# Antibody changes at a loop of Gar1

A lysine sits between an aspartate and a serine in a surface loop of Gar1, an H/ACA RNA-protein complex protein from Asgard archaea. The binder is an antibody Fv modelled against this loop and its surroundings. All structures and effects here come from computation, not experiment.

Target sequence: MNLRRLGKVLHVSKTGSIILRTQKIPGIGTSVVDKSLDRIGTVSDVFGPVTHPYVAVSPANNVDTDRLVNRVLYLYEG

Starting Fv: VH: QVQLKESGPGLVAPSQSLSITCTVSGFSITDSAFNWVRQPPGKGLEWLGMILFNGKQYYNSALKSRLSISKDNSKSQVFLKMNSLHTDDTARYYCARVSPVNPSYWGQGTTLTVSS VL: DIQMTQSPASLSASVGETVTITCRASGNIDDFLAWYQQKQGKSPQLLVYYADDLADGVPSRFSGSGSGTQYSLKINSLQPEDFGSYYCQHFYFGQRTFGGGTKLEIK

Predicted starting complex, target first:
């Protein structure tokens, strides 16, 4: 299992994207999962400081994004 | 309304194979991980394995050689197969979706009796 | 594989008492731990996720705690409806393991 800690969710944007900060830039299009290994969404954008960037995750269908705030999410890399 | 319903043979002879189908209604299974869990009569819960959103499977290491989990997203079904049954495999078999961010669901389970 | 040692195996307590159930993991599970309640004849129900986060609808008299390898479920002010079996489960990465269970009997 190729599972890497992405980071803790800070908030959900007005457009519905899941926003968090991370230490290492993830690949755009990488699947994002929770601790139960459900797919939460996909990395859609990376922005901000190079050394501690913000990451936007586009949520999958039927994800209750309000429950994600303060949860740790993971990159599922294959 | 969400429902997980297990359907299996009920009674099977030793050395035969078990096939159980979990039929899911009320949500798309495409992005969810599903677990199989069993409980022998009067005993505790035992995790058997899981299947992820992308079809990757993980198994209880003690049972891995006898287990196979698959799914069909278009039919909303998750499948469990277990080979080389023993009388010790007599149990209630559950399918479950457990999530901290979405509601968690368990089927009511289906009983398997392994007896000659 | 990470094993879960749950104790006690059975517990008898009176309504109004406080009880604690413990689980020890054989390795660090980083709060990838859940607690389940199972009433007789029913499917398991999630009580606690992430070691200390109560599932929706679970009364506040339940609380989870712990980190690393040591985790606890505490039930304050026991009610008659709390009797049944309790299980911890780690879900660290692609593995899941239940503890052996605790049967809680109310007197």

H: and L: mark the antibody's heavy and light chains, numbered sequentially along each; residues without a prefix belong to Gar1. Each mutant is built on and compared with the template, the best design so far.

## H:D31Q/H:F53N

H:Asp31 forms a salt bridge with Arg39, and H:Phe53 rests against Val33, Arg39 and Tyr76. True or false: H:D31Q/H:F53N would cost some binding.

Result: True, predicted binding falls sharply, and the model cannot place the antibody reliably. Losing the charge, the ring or both could be responsible.

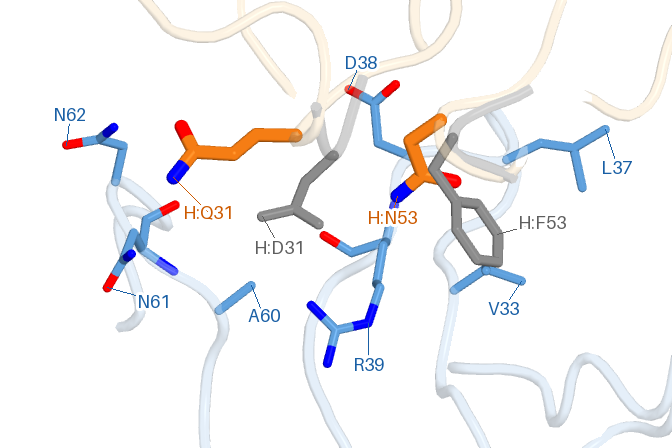
H:D31Q/H:F53N overlaid near Val33 and Arg39, with old side chains gray, new ones orange and target residues blue. Only one of the repeated predictions is pictured each time, with dashes for its possible hydrogen bonds; a bond that most other predictions lack is treated as absent in the text.

## L:F32Y

L:Phe32 lies against Lys35 and Tyr74. Would L:F32Y disrupt binding?

Result: No, it enhances predicted binding and becomes the template. The tyrosine contacts Asp34, Lys35 and Ser36 and hydrogen-bonds to the Lys35 backbone. A hydroxyl-bearing ring probably suits this polar loop.

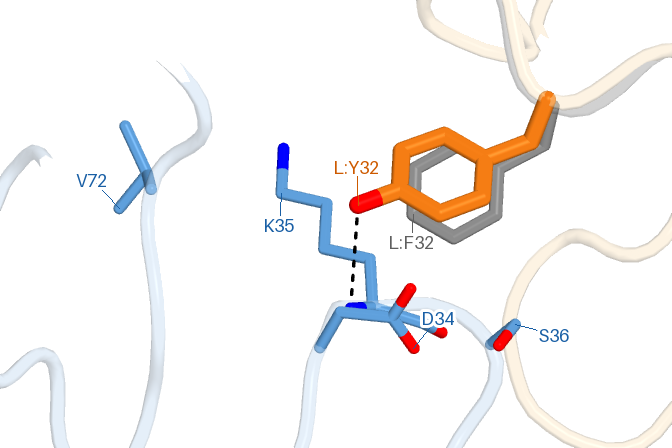
L:F32Y beside Asp34, Lys35 and Ser36.

## L:D30G/L:R96F

L:Asp30 pairs with Lys35, and L:Arg96 hydrogen-bonds to the Ser36 backbone. If L:D30G/L:R96F were the only difference from the template, would binding remain the same?

Result: No, it is predicted to decrease. Neither replacement keeps a stable contact, and L:Tyr32 loses part of its hold. Removing two polar partners of the loop is the likely cause.

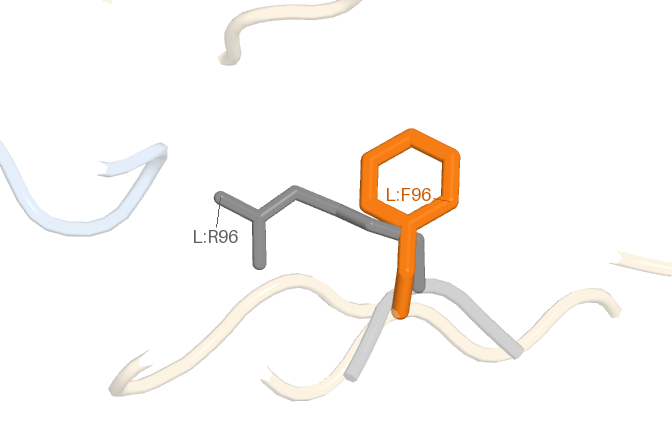
L:R96F, with no target residue close enough to draw.

## L:L54D/L:D56L

Both positions engage the helical Arg67, L:Leu54 by a backbone hydrogen bond and L:Asp56 by a salt bridge. True or false: L:L54D/L:D56L would weaken binding.

Result: True, the model predicts a loss. L:Asp54 finds no lasting partner and L:Leu56 only grazes Arg67, so the relocated negative charge apparently cannot replace the original contacts.

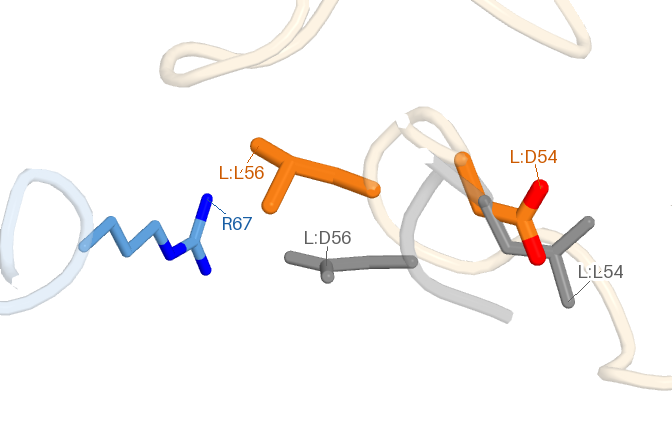
L:L54D/L:D56L near Arg67.

## H:F53L

The H:Phe53 ring sits among Val33, Arg39 and Tyr76. Would H:F53L disrupt binding?

Result: Yes, predicted binding is severely disrupted, leaving no trustworthy pose. Leucine is also hydrophobic, so the patch probably needs the size and flat face of a ring.

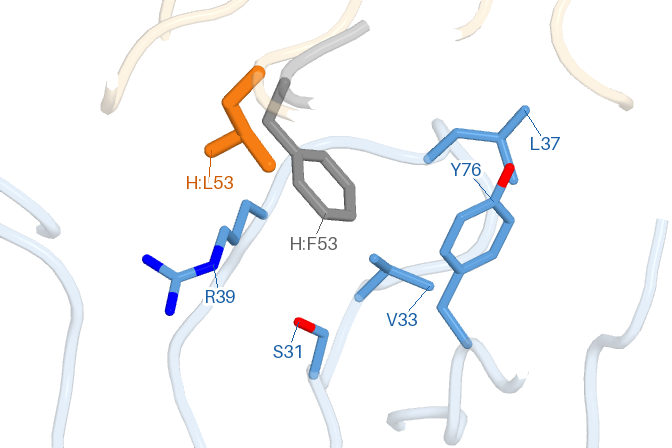
H:F53L overlaid near Val33, Arg39 and Tyr76.

## H:A33N/L:Y92I

H:Ala33 only brushes Asp38, while L:Tyr92 leans on Lys35. With H:A33N/L:Y92I, would binding stay the same?

Result: No, it is predicted to increase, and both changes enter the template. H:Asn33 hydrogen-bonds to Asp38 and the Leu37 backbone, and L:Ile92 still meets Lys35. The amide offers bonds that a methyl group cannot, though its share of the gain is not isolated.

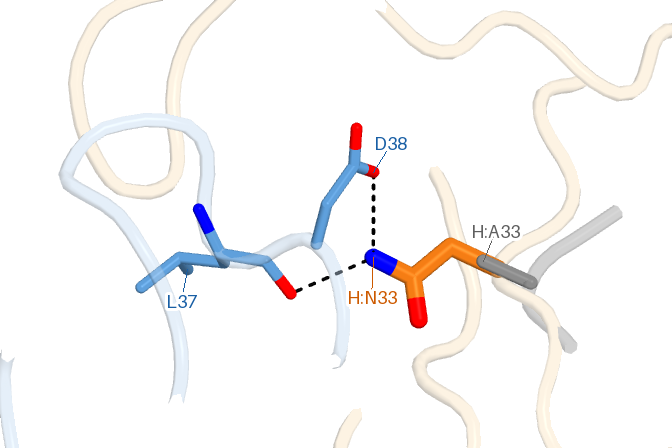
H:A33N beside Leu37 and Asp38.

## H:Y58F/L:I92Y

H:Tyr58 contacts Met1 and Leu37 and hydrogen-bonds to Tyr76; L:Ile92 touches Lys35. True or false: H:Y58F/L:I92Y would cost some binding.

Result: False; predicted binding is retained, and the template stays. The Tyr76 bond goes, but both positions keep their packing, which seems sufficient.

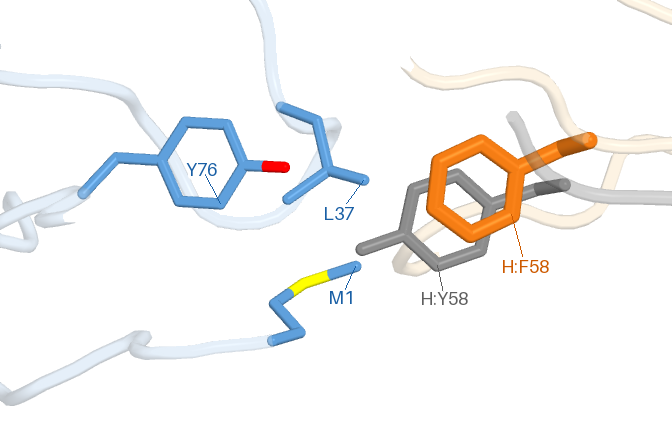
H:Y58F with Met1, Leu37 and Tyr76.

## H:S99R/L:R96S

H:Ser99 hydrogen-bonds to Asp38, and L:Arg96 to the Ser36 backbone. Would H:S99R/L:R96S disrupt binding?

Result: No, modelled binding looks undisturbed. H:Arg99 forms a salt bridge with Asp38, while L:Ser96 drops out of contact and H:Val101 loses its hold around Val63 and Leu68. Gains and losses may cancel.

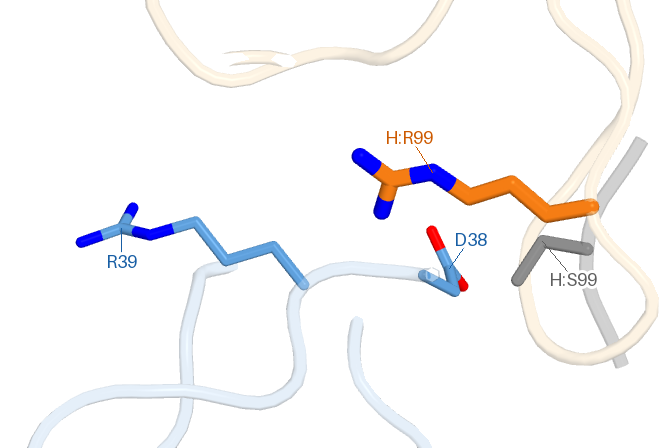
H:S99R near Asp38 and Arg39.

## H:K56N

H:Lys56 hardly reaches Tyr76. If H:K56N were the only difference, would binding remain the same?

Result: Yes, it is predicted to stay about level, so the change is not kept. The asparagine hydrogen-bonds to Tyr76, but that bond may be worth little more than one to water.

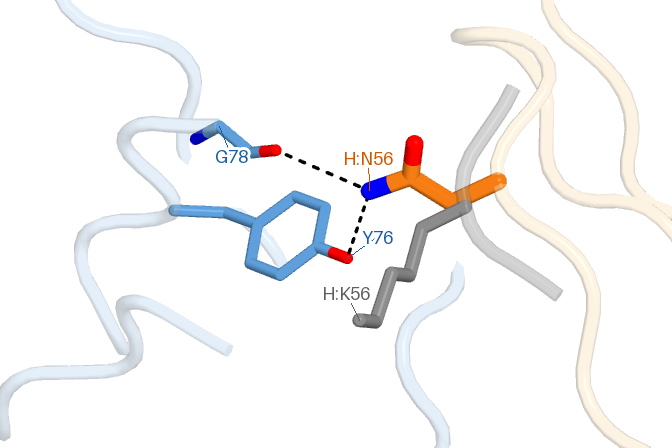
H:K56N near Tyr76 and Gly78.

## H:V98L/L:Y50F

H:Val98 skims Asp38; L:Tyr50 hydrogen-bonds to Asp34 and rests on Arg71. True or false: H:V98L/L:Y50F would reduce binding.

Result: False; computed binding holds about steady. H:Leu98 stays marginal, and L:Phe50 keeps the Arg71 contact without the Asp34 bond, suggesting that the hydroxyl is dispensable.

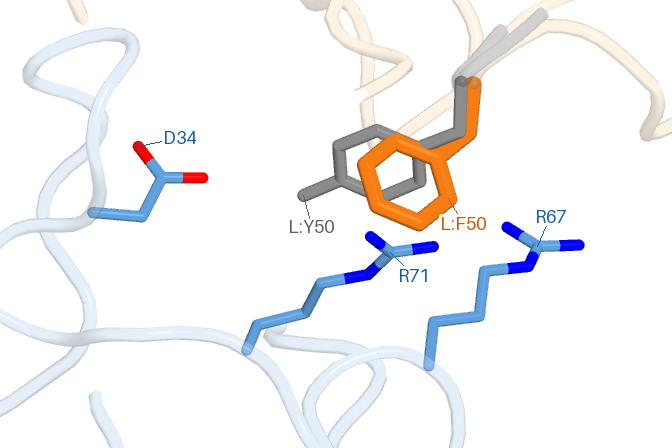
L:Y50F near Asp34 and Arg71.

## H:N54I/L:L54Y

In this template, H:Asn54 has only slight contact with Tyr76, as does L:Leu54 with Arg67. Would H:N54I/L:L54Y impair binding?

Result: No, the prediction is essentially unchanged. H:Ile54 settles against Tyr76, while L:Tyr54 remains peripheral. Extra bulk at these edges seems to add little.

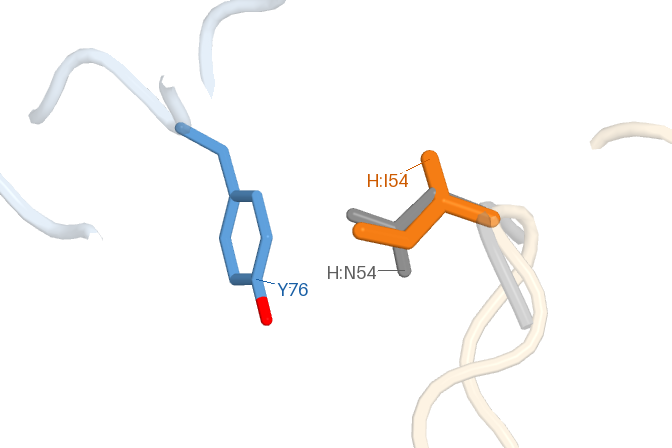
H:N54I beside Tyr76.

## H:N102D/L:Y32R

H:Asn102 touches Asn62, and L:Tyr32 covers Lys35 and Ser36. Would binding be the same with H:N102D/L:Y32R?

Result: No, it is predicted to drop steeply, and the pose becomes uncertain. Arginine removes a ring and brings positive charge toward Lys35, while aspartate might repel Asp64. Either could be at fault.

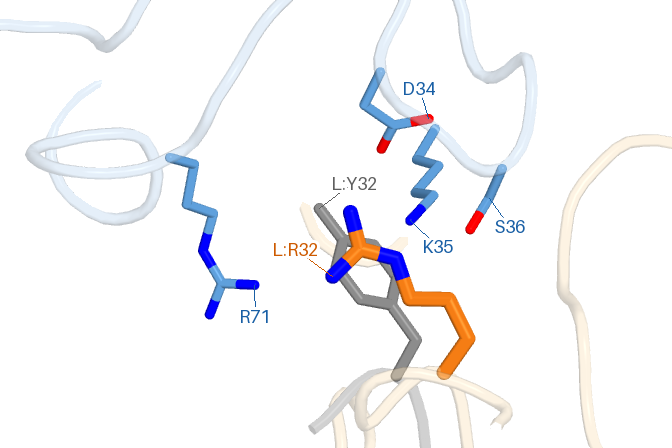
L:Y32R with Asp34, Lys35 and Ser36.

## H:N102Q/L:F93L

H:Asn102 lies against Asn62. L:Phe93 contacts Leu3, Lys35 and Tyr74 and shares a backbone hydrogen bond with Lys35. True or false: H:N102Q/L:F93L would cost some binding.

Result: False; it gains predicted binding and becomes the template. H:Gln102 reaches Val63, and L:Leu93 keeps the backbone bond but sheds the ring's packing. H:Phe53 regains Tyr76 and L:Tyr32 regains Asp34, so the pair may seat the antibody better.

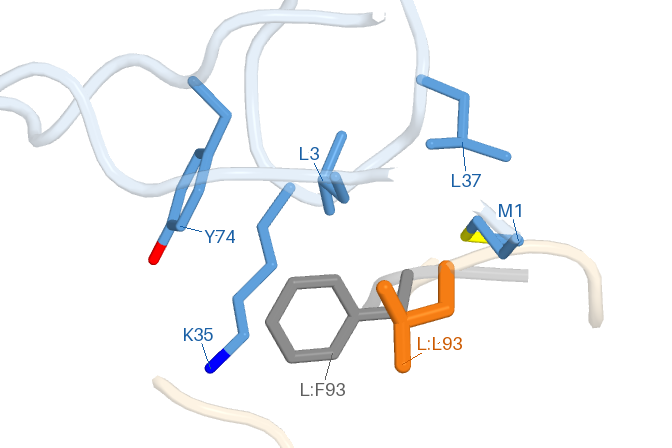
L:F93L near Leu3, Lys35 and Tyr74.

## H:F53Q/L:Y50F

H:Phe53 now spans Ser31, Val33, Arg39 and Tyr76, while L:Tyr50 engages Asp34 and Arg71. Would H:F53Q/L:Y50F disrupt binding?

Result: Yes, the predicted loss is large. H:Gln53 merely grazes Arg39, whereas L:Phe50 still rests on Arg71. Since L:Y50F was tolerated in an earlier pair, the missing heavy-chain ring is the likelier cause.

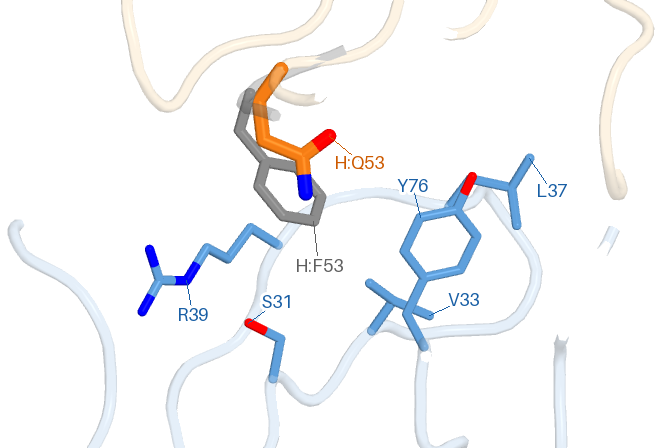
H:F53Q with Ser31, Val33, Arg39 and Tyr76.

## H:V98M

H:Val98 has no consistent contact with Gar1. If H:V98M were the only difference, would binding remain the same?

Result: Yes, the model finds little difference. Methionine also fails to engage the target, so added length seems of no use here.

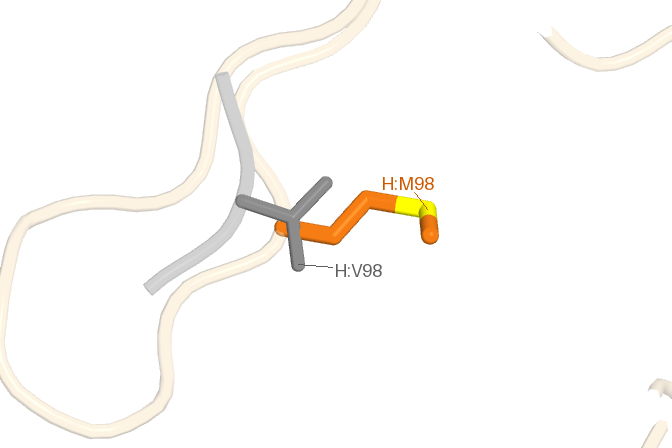
H:V98M, with no target residue within drawing range.

## H:K56N/L:F91S

H:Lys56 brushes Tyr76, and L:Phe91 presses on Ser36. True or false: H:K56N/L:F91S would weaken binding.

Result: False; predicted binding improves, and both changes join the template. H:Asn56 and H:Tyr58 hydrogen-bond to Tyr76, and L:Ser91 bonds to Ser36 through both backbone and side chain. H:K56N alone was neutral on an earlier template, which suggests that the small, polar serine drives the gain.

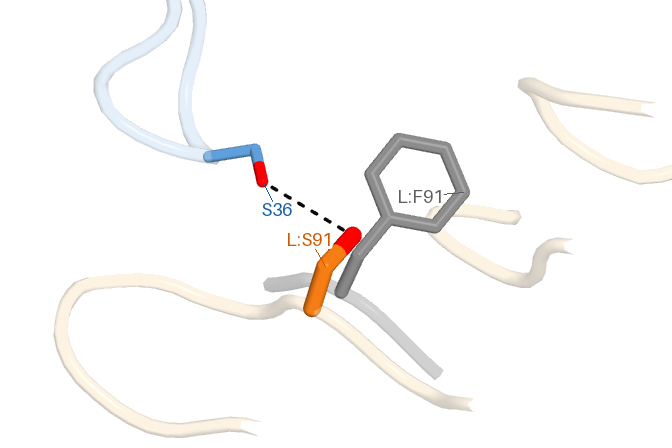
L:F91S beside Ser36.

## H:L52I/H:P100Y

H:Leu52 contacts Leu37 and Tyr76, and H:Pro100 sits against Asp38. Would H:L52I/H:P100Y disrupt binding?

Result: No, predicted binding is about the same. H:Ile52 keeps both hydrophobic contacts, and H:Tyr100 makes backbone hydrogen bonds with Asp38 and Arg67. However, L:Asp53 and L:Leu54 lose their bonds to Arg67, perhaps offsetting the gain.

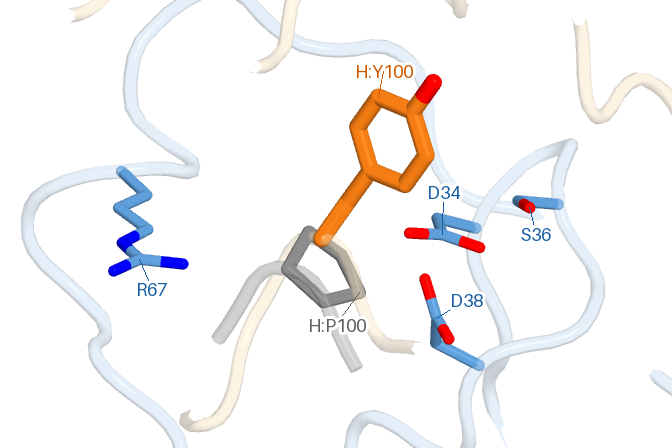
H:P100Y near Asp38 and Arg67.

## H:Y58Q/L:D56R

H:Tyr58 touches Met1, Leu37 and Tyr76. L:Asp56 pairs with Arg67 but lies near the like-charged Asp64. With H:Y58Q/L:D56R, would binding remain the same?

Result: Yes, computed binding is roughly level, and the template stays. H:Gln58 keeps only Leu37, and L:Arg56 switches to a salt bridge with Asp64. L:Arg96 gains a bridge to Asp38 as L:Ser91 loses Ser36, so these look like even trades.

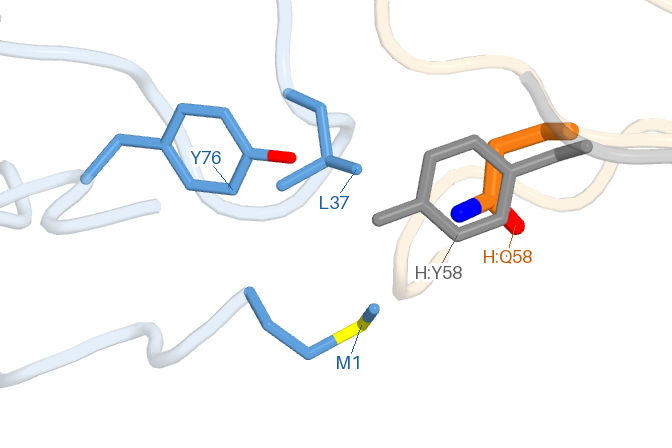
H:Y58Q near Met1, Leu37 and Tyr76.

## The final design

The best design carries H:A33N/H:K56N/H:N102Q and L:F32Y/L:F91S/L:Y92I/L:F93L. It is predicted to bind far better than the starting Fv, with a confidently modelled interface.

Final Fv: VH: QVQLKESGPGLVAPSQSLSITCTVSGFSITDSNFNWVRQPPGKGLEWLGMILFNGNQYYNSALKSRLSISKDNSKSQVFLKMNSLHTDDTARYYCARVSPVQPSYWGQGTTLTVSS VL: DIQMTQSPASLSASVGETVTITCRASGNIDDYLAWYQQKQGKSPQLLVYYADDLADGVPSRFSGSGSGTQYSLKINSLQPEDFGSYYCQHSILGQRTFGGGTKLEIK

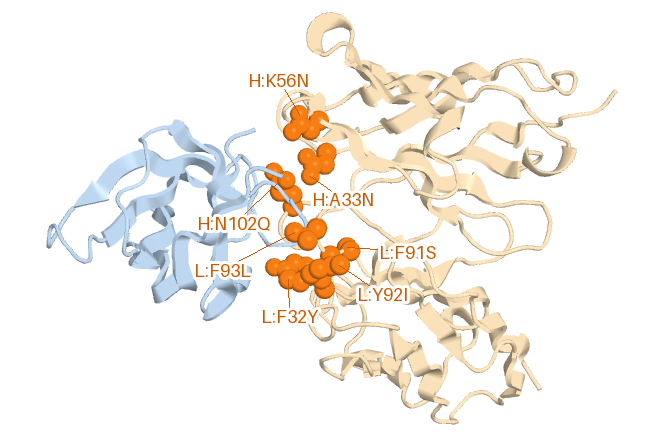
The whole final complex, with Gar1 pale blue, the antibody pale orange and side chains that differ from the start as orange spheres.

## What does Gar1 want from a binder?

The predictions favor an aromatic ring at H:Phe53, against Ser31, Val33, Arg39 and Tyr76. Every mutant that removes it fares far worse, including the one with leucine alone. Beside it, H:Leu52 or an isoleucine covers Leu37.

Along the loop from Asp34 to Asp38, they favor uncharged hydrogen-bonding side chains: L:Tyr32 most clearly, and probably L:Ser91 and H:Asn33. Aliphatic residues suffice at L:Ile92 and L:Leu93, and H:Gln102 reaches toward Asn61 and Val63.

Acidic residues meet the surrounding positive charges, with L:Asp30 at Lys35, H:Asp31 at Arg39, and L:Asp53 and L:Asp56 at Arg67. None is tested alone, and L:Asp56 can give way to an arginine that pairs with Asp64.

The models argue against removing several polar contacts at once, and against the charged pair H:N102D/L:Y32R. Extra bulk at H:Val98 or a lone added contact with Tyr76 brings little predicted benefit.